# Designing a minibinder for a predicted Zn-ribbon nucleic-acid-binding protein from Bordetella ansorpii

Target sequence: MSYDKPMPLIDVWNRPFWEACREGRLIAQKCLQSGEVWFPPAPISPVSRTEQWEWVHLSGMGRVASWVVFHKGYFKGFSAELPYVVAQIDLQEGPSLLSNLIDVEASEITTGMPVEVVFQNAAEGMLIPCFKKRKDAA

Starting binder: GEPSLRELLKALFKSAGSDFINPIVKAQIDAIPDEVDEKDIKETIGSMSKRFAENLAKKFPEKADLIKKFQ

Modelled complex:
């Protein structure tokens, strides 16, 4: 089957993020002044407005903050993946990101549900971070 | 004018405080037509979290009855 979903738009600032994804790793920028971890990748810290930041590894662990279940996809590449779930994920390290929840029934989804990153194959060796329910959550 | 389904869904995730849009999720939302009738909305959205629905209904009170159906 060909890959019918979009590929990430890679620029000079987000390339390290996507290269880490190819290796099954989730990373983000952390402000050296405030300690804030943020998305999306950018040239400067949103807090300090300086280049005083570093890449840090993220656990990939988080919790569902909010979610929507879709039963109809208008994008052709998702017709075989219905229903699909879009969720805001609050990562353990602080930042939030919008992603898909996979391998979950709609009735299982609860606010605060523990989740972990899982990388889904795309084209050309790219891996896209999605999230699944975490069985061993405390 | 009334917000489109796409604008409604974008407002949902913005009001939830998400700053990052996954390219797959962005494509899912961007593919939604600008003009979608109420029947198509009901066929498209299966459910949503209660807090998400409450926040959306406050922002778009004219859609509150429709939004309640997805809780």

All structures here are computed, as is every verdict on whether a swap strengthens, weakens or preserves binding; nothing is measured.

## Trial 1

The starting binder is the first reference, the design to beat. Its Q28, in helix 2, lies against target F78 and Y84 and hydrogen-bonds to N100. Is Q28V predicted to help, hurt or be neutral?

Result: It hurts. Valine touches target F70, F75, F78 and Y84 but cannot keep the hydrogen bond, which the extra aromatic contact apparently does not repay.

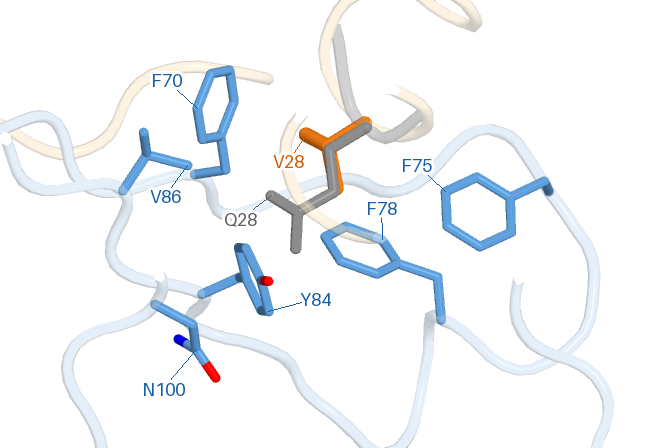
Q28V near target F70, F75, F78, Y84 and N100, with the old side chain gray, the new one orange and target residues blue. Only one of the repeated predictions is pictured each time, with dashes for its possible hydrogen bonds; the text follows the consensus of the predictions, so the two can differ.

## Trial 2

Binder loop residue P3 has no steady contact. F20, also in a loop, touches target F17, F39 and P40 and pairs its backbone with L98. Would P3L+F20Y outcompete the reference?

Result: Plausibly yes, and it becomes the reference. Neither new residue holds a steady contact, while binder P23 trades target W18 for P6 and M7. The contacts do not explain the predicted gain.

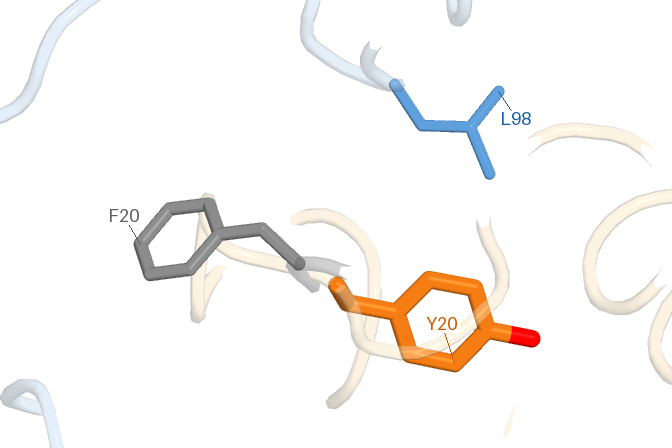
F20Y near target L98, with the old binder laid onto the new pose.

## Trial 3

Binder loop residue I21 rests on target F17 and F39. Binder Q28 now touches target Y84 and hydrogen-bonds to the K72 backbone. Would I21L+Q28L be preferred over the reference?

Result: No, the reference is predicted to bind better. L21 keeps the same partners, while L28 meets target F70, F75 and F78 without a hydrogen bond. That loss echoes trial 1 and is the likelier cause.

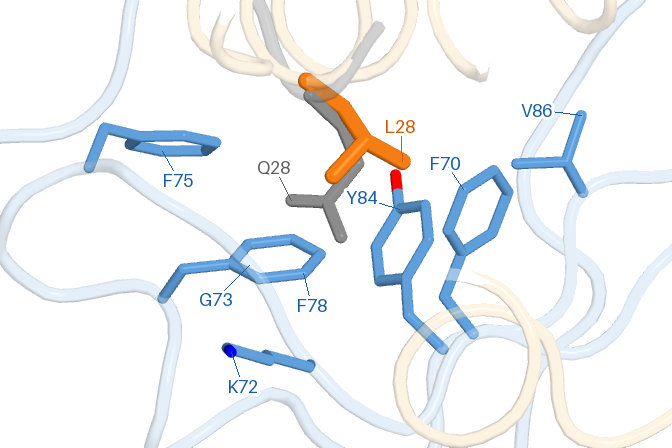
Q28L among target F70, K72, F75, F78 and Y84.

## Trial 4

Binder V25, in helix 2, touches target V86, and binder D40, in helix 3, forms a salt bridge with target K72. Should V25Q+D40I be considered a gain-of-binding variant?

Result: No, it is predicted to lose binding. Q25 adds target L98, S99 and a hydrogen bond to N100, but I40 meets K72 with no charge to pair. Either the missing salt bridge or the longer residue at 25 could be responsible.

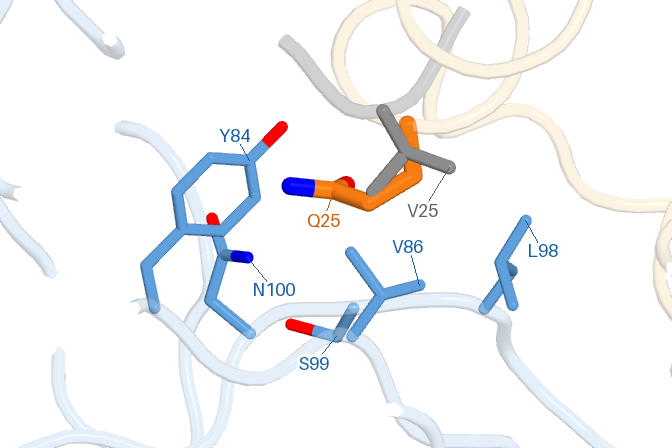
V25Q near target V86, L98, S99 and N100.

## Trial 5

Binder V25 sits on target V86, while binder T44, in helix 3, only grazes target V68, V69 and F70. Does V25Y+T44F improve recognition of the target?

Result: No, predicted recognition worsens sharply. Y25 hydrogen-bonds to the backbone of target S99 and N100, and F44 presses on V68 and F70. Despite these contacts, the rings may be too bulky where small side chains sat.

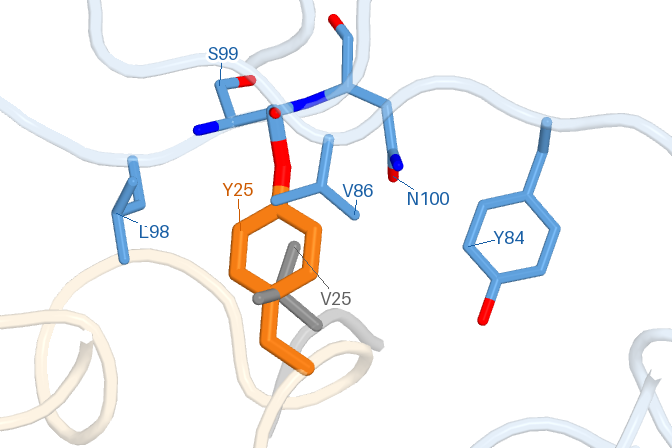
V25Y near target V86, L98, S99 and N100.

## Trial 6

Binder F13, in helix 1, covers target V68, V86 and L98. Binder S47, in helix 3, touches target V69 and hydrogen-bonds to its backbone. What is the binding outcome of F13L+S47N?

Result: A predicted reduction. L13 reaches only target L98, and N47 retains just a backbone bond with V69. Poorer coverage of the hydrophobic strand surface is a plausible cause, though the swaps are not separated.

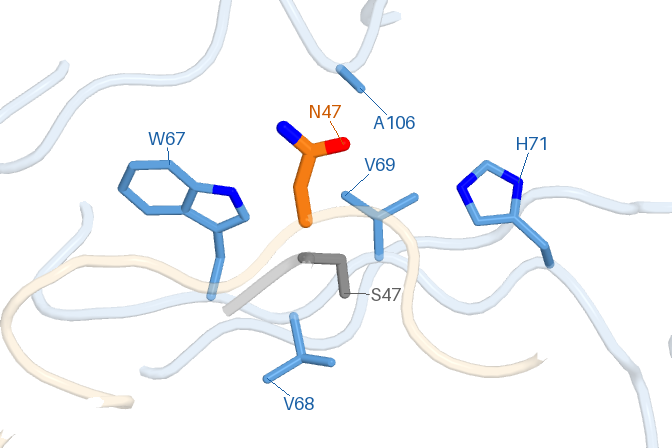
S47N near target W67, V68, V69 and H71.

## Trial 7

Binder A31, in helix 2, nestles against target Y74 and F75, and binder T44 skims target V68, V69 and F70. Does A31V+T44Q help, hurt or make no difference?

Result: It is predicted to hurt badly. The variant has no reliable modelled placement, so its contacts cannot be read. Both swaps add bulk, and either might crowd the interface.

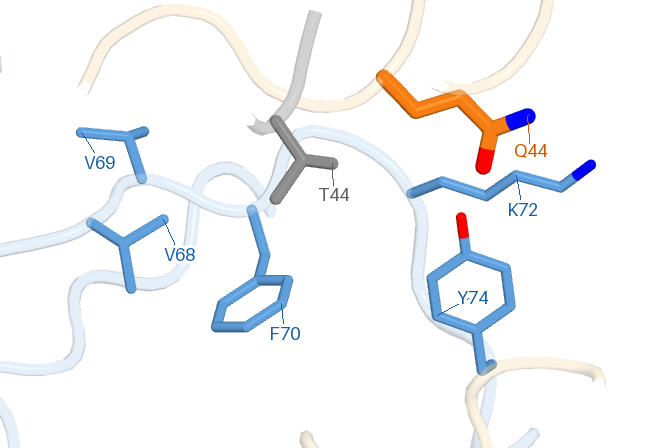
T44Q near target V68, V69 and F70, with the variant laid onto the earlier design's pose.

## Trial 8

Binder T44 is in light contact with target V68, V69 and F70. Binder F52, in helix 4, lies on target S66, W67 and Q88. Would T44V+F52A outcompete the reference?

Result: Plausibly not; they look evenly matched in the prediction, and the reference stays. V44 brushes target V68, and A52 scarcely reaches S66 and W67. The F52 ring seems dispensable, unless the threonine-sized valine offsets its loss.

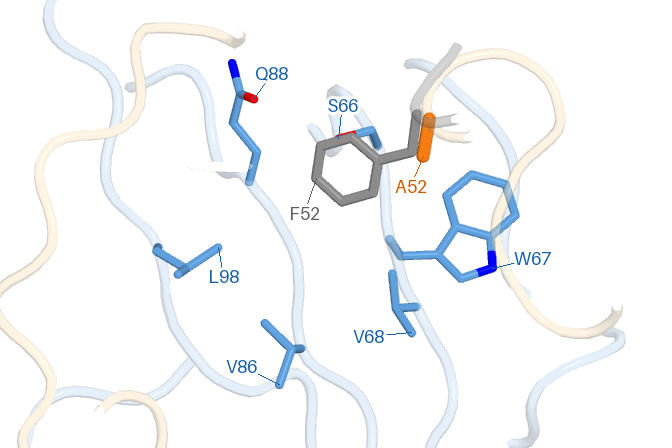
F52A near target S66, W67 and Q88.

## Trial 9

Binder I24, in helix 2, contacts target K5, F78 and Y84, and binder loop residue P33 rests on target Y74. Would I24S+P33G be preferred over the reference?

Result: No, the reference is predicted to bind far better. No dependable pose emerges for the variant. Serine gives up hydrophobic bulk and glycine may loosen the loop, so either could be the cause.

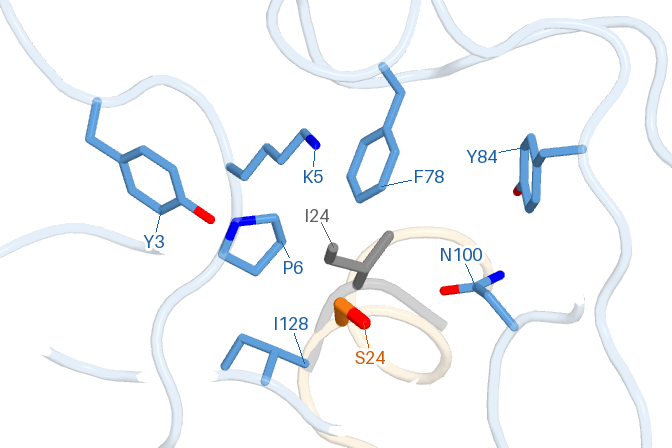
I24S near target K5, F78 and Y84.

## Trial 10

Binder I21 touches target F17 and F39, and binder V25 touches target V86. Should I21V+V25S count as a gain-of-binding variant?

Result: No, predicted binding falls. V21 keeps its partners, while S25 leaves target V86 and hydrogen-bonds to S99 and N100. As in trials 4 and 5, polar bonds in that direction bring no net gain, and here reduced hydrophobic packing may contribute.

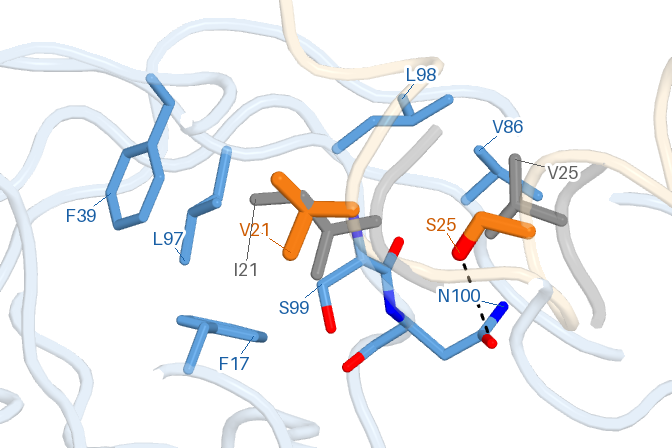
I21V+V25S near target F17, F39, V86, S99 and N100.

## Trial 11

Binder V25 contacts target V86. Binder loop residue S49 lies along target S66 and W67, hydrogen-bonding to the W67 backbone. Does V25T+S49D improve recognition of the target?

Result: Yes, predicted recognition improves, and this becomes the reference. T25 keeps target V86 and hydrogen-bonds to Y84, while D49 adds a hydrogen bond to S66. Binder I21 also pairs its backbone with target L98. Threonine probably suits the site by adding a hydroxyl to valine's shape, but neither swap can be credited alone.

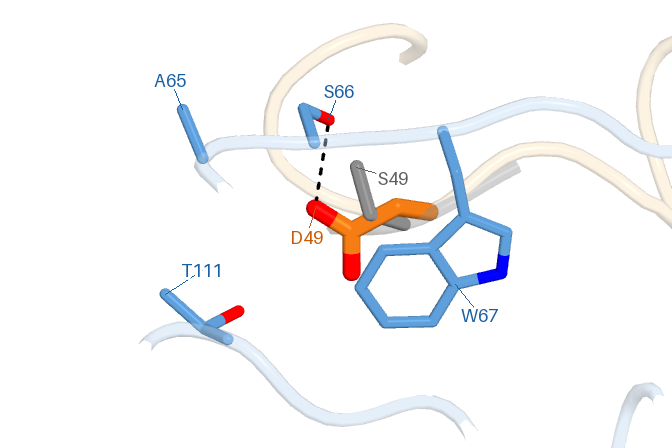
S49D near target A65, S66, W67 and T111.

## Trial 12

Binder Q28 now hydrogen-bonds to the backbone of target K72 and Y74 and touches Y74, F75 and F78. What is the binding outcome of Q28L?

Result: A large predicted reduction. Leucine contacts target F70, F78 and Y84 but makes no hydrogen bonds. This lone swap supports the inference that position 28 needs its polar amide despite the aromatic surroundings.

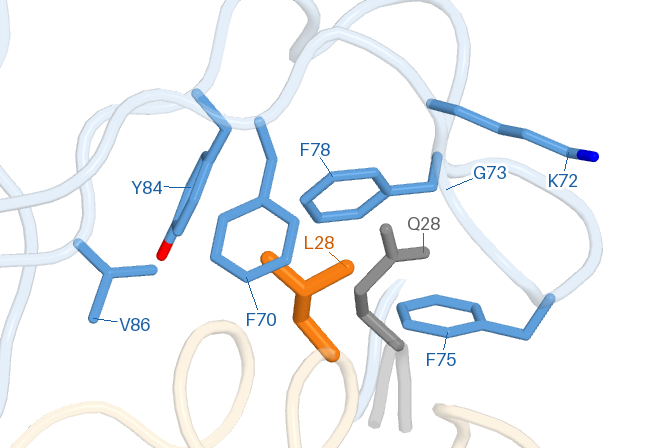
Q28L among target F70, K72, F75, F78 and Y84.

## Trial 13

Binder L9, in helix 1, touches target F70, and binder loop residue D19 touches target P40. Rate L9E+D19F: helps, hurts or neutral?

Result: It hurts predicted binding. The pose shifts, with E9 forming a salt bridge to target K72 and F19 meeting F78, S99 and N100. Binder F13 leaves target V68, V86 and L98 for Y74 and F75, and uncovering that hydrophobic patch may outweigh the new contacts.

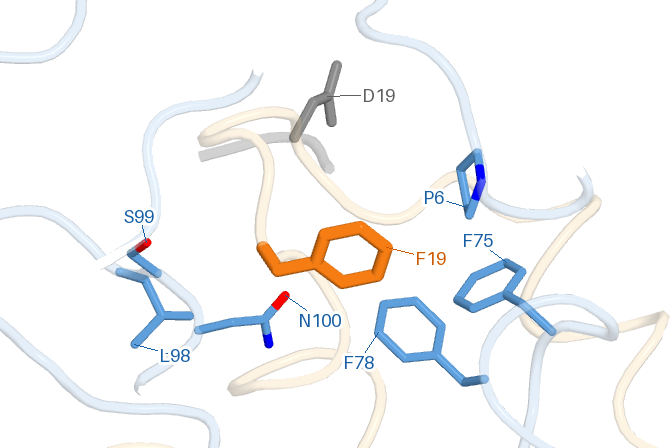
D19F near target F78, S99 and N100, with the old binder laid onto the new pose.

## Trial 14

Binder D19 sits beside target P40. Would D19W outcompete the reference?

Result: No, it is predicted to lose by a wide margin. Tryptophan spreads over target F17, F39, P40 and P41, but binder I21 loses target F39 and binder N22 loses its hydrogen bond to Y84. A large ring here probably disturbs its loop neighbors.

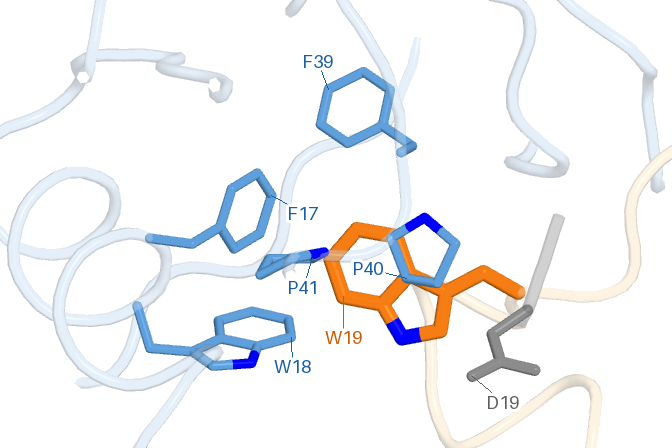
D19W near target F17, F39, P40 and P41.

## Trial 15

Binder A27, in helix 2, touches target P6 and F75, and binder E43, in helix 3, leans on target H71. Would A27G+E43T be preferred over the reference?

Result: No, the reference binds far better in the prediction. Both shorter residues fall almost out of contact, and binder N22 loses its hydrogen bonds to target Y84 and N100. Glycine may also weaken the helix, though neither swap is tested alone.

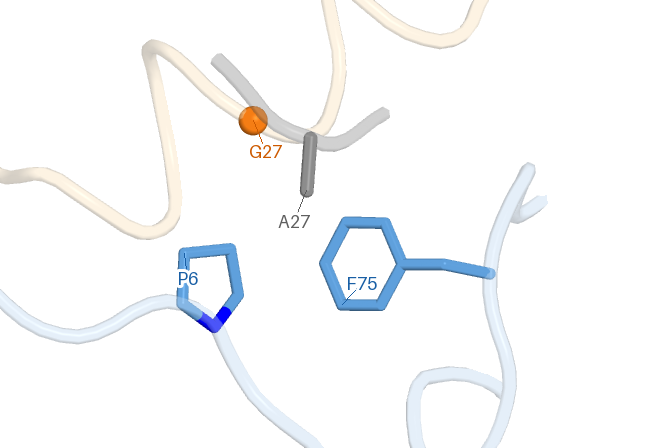
A27G near target P6 and F75.

## Trial 16

Binder I21 now touches target F39, L97 and P129 and pairs its backbone with L98. Should I21L be considered a gain-of-binding variant?

Result: Yes, it is predicted to gain binding and becomes the reference. Leucine trades target P129 for F17 while keeping the other contacts, so its shape probably fits this hydrophobic corner better. This further implicates Q28L in trial 3, although the reference differed then.

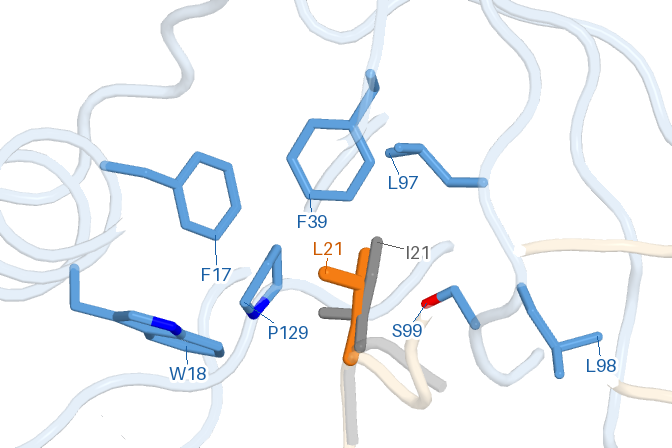
I21L among target F17, F39, L97, L98 and P129.

## Trial 17

Binder I24 contacts target P6, F78, E81 and Y84, and binder loop residue I32 touches target Y74. Does I24V+I32M improve recognition of the target?

Result: No, predicted recognition is much worse. V24 gains target F75 but loses P6 and E81, while M32 adds F70. Binder N22 again loses its bond to target Y84. As in trial 9, a smaller residue may underfill site 24, but the accompanying swap could also be responsible.

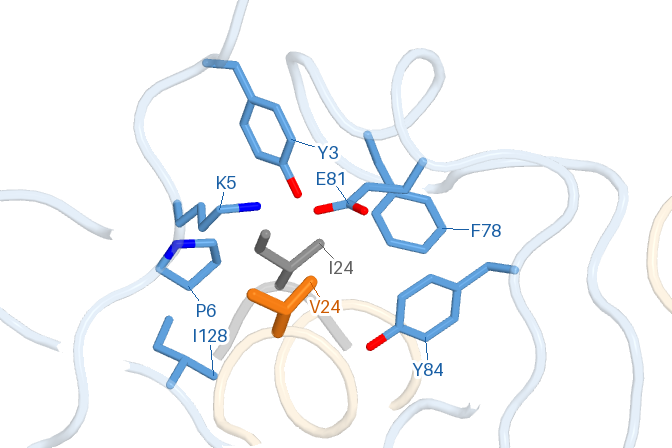
I24V near target P6, F78, E81 and Y84.

## What this target wants

The best design comes from trial 16 and carries P3L+F20Y+I21L+V25T+S49D. It has a confidently modelled interface and is predicted to bind far better than the start.

Final binder: GELSLRELLKALFKSAGSDYLNPITKAQIDAIPDEVDEKDIKETIGSMDKRFAENLAKKFPEKADLIKKFQ

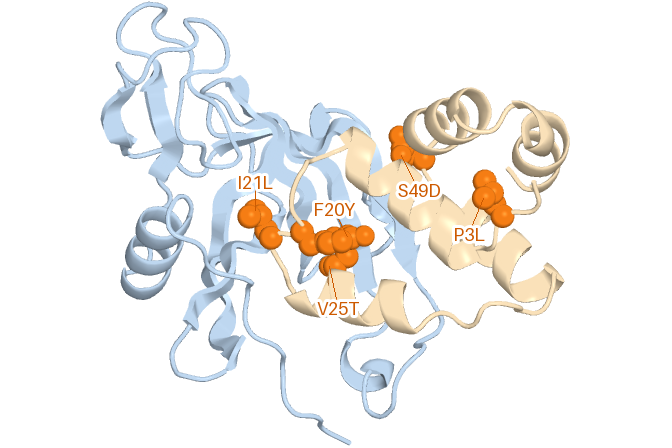
The whole final complex, with the target pale blue, the binder pale orange and side chains that differ from the start as orange spheres.

Single swaps give the clearest guidance. The predictions favor leucine at binder position 21, against target F17, F39 and L97, and glutamine at 28, hydrogen-bonding to the backbone of target K72 and Y74.

Paired swaps give more tentative preferences. These are for binder F13 over target V68, V86 and L98, a full-sized I24 against F78 and Y84, and a small branched threonine at 25 bonding to Y84. They also favor alanines at 27 and 31 beside target F75, an acid at 40 opposite K72, a compact residue at 44, and D49 bonding to S66. Binder S47 and D49 pair their backbones with the target strand at V69 and W67, while the nearby F52 ring appears less important.

The predictions argue against aliphatic replacements at 28 and large rings at 19 and, less certainly, against bulk at 25 or 44 and trimming 24 or 27. Extra contacts are a poor guide when they displace existing hydrogen bonds or packing.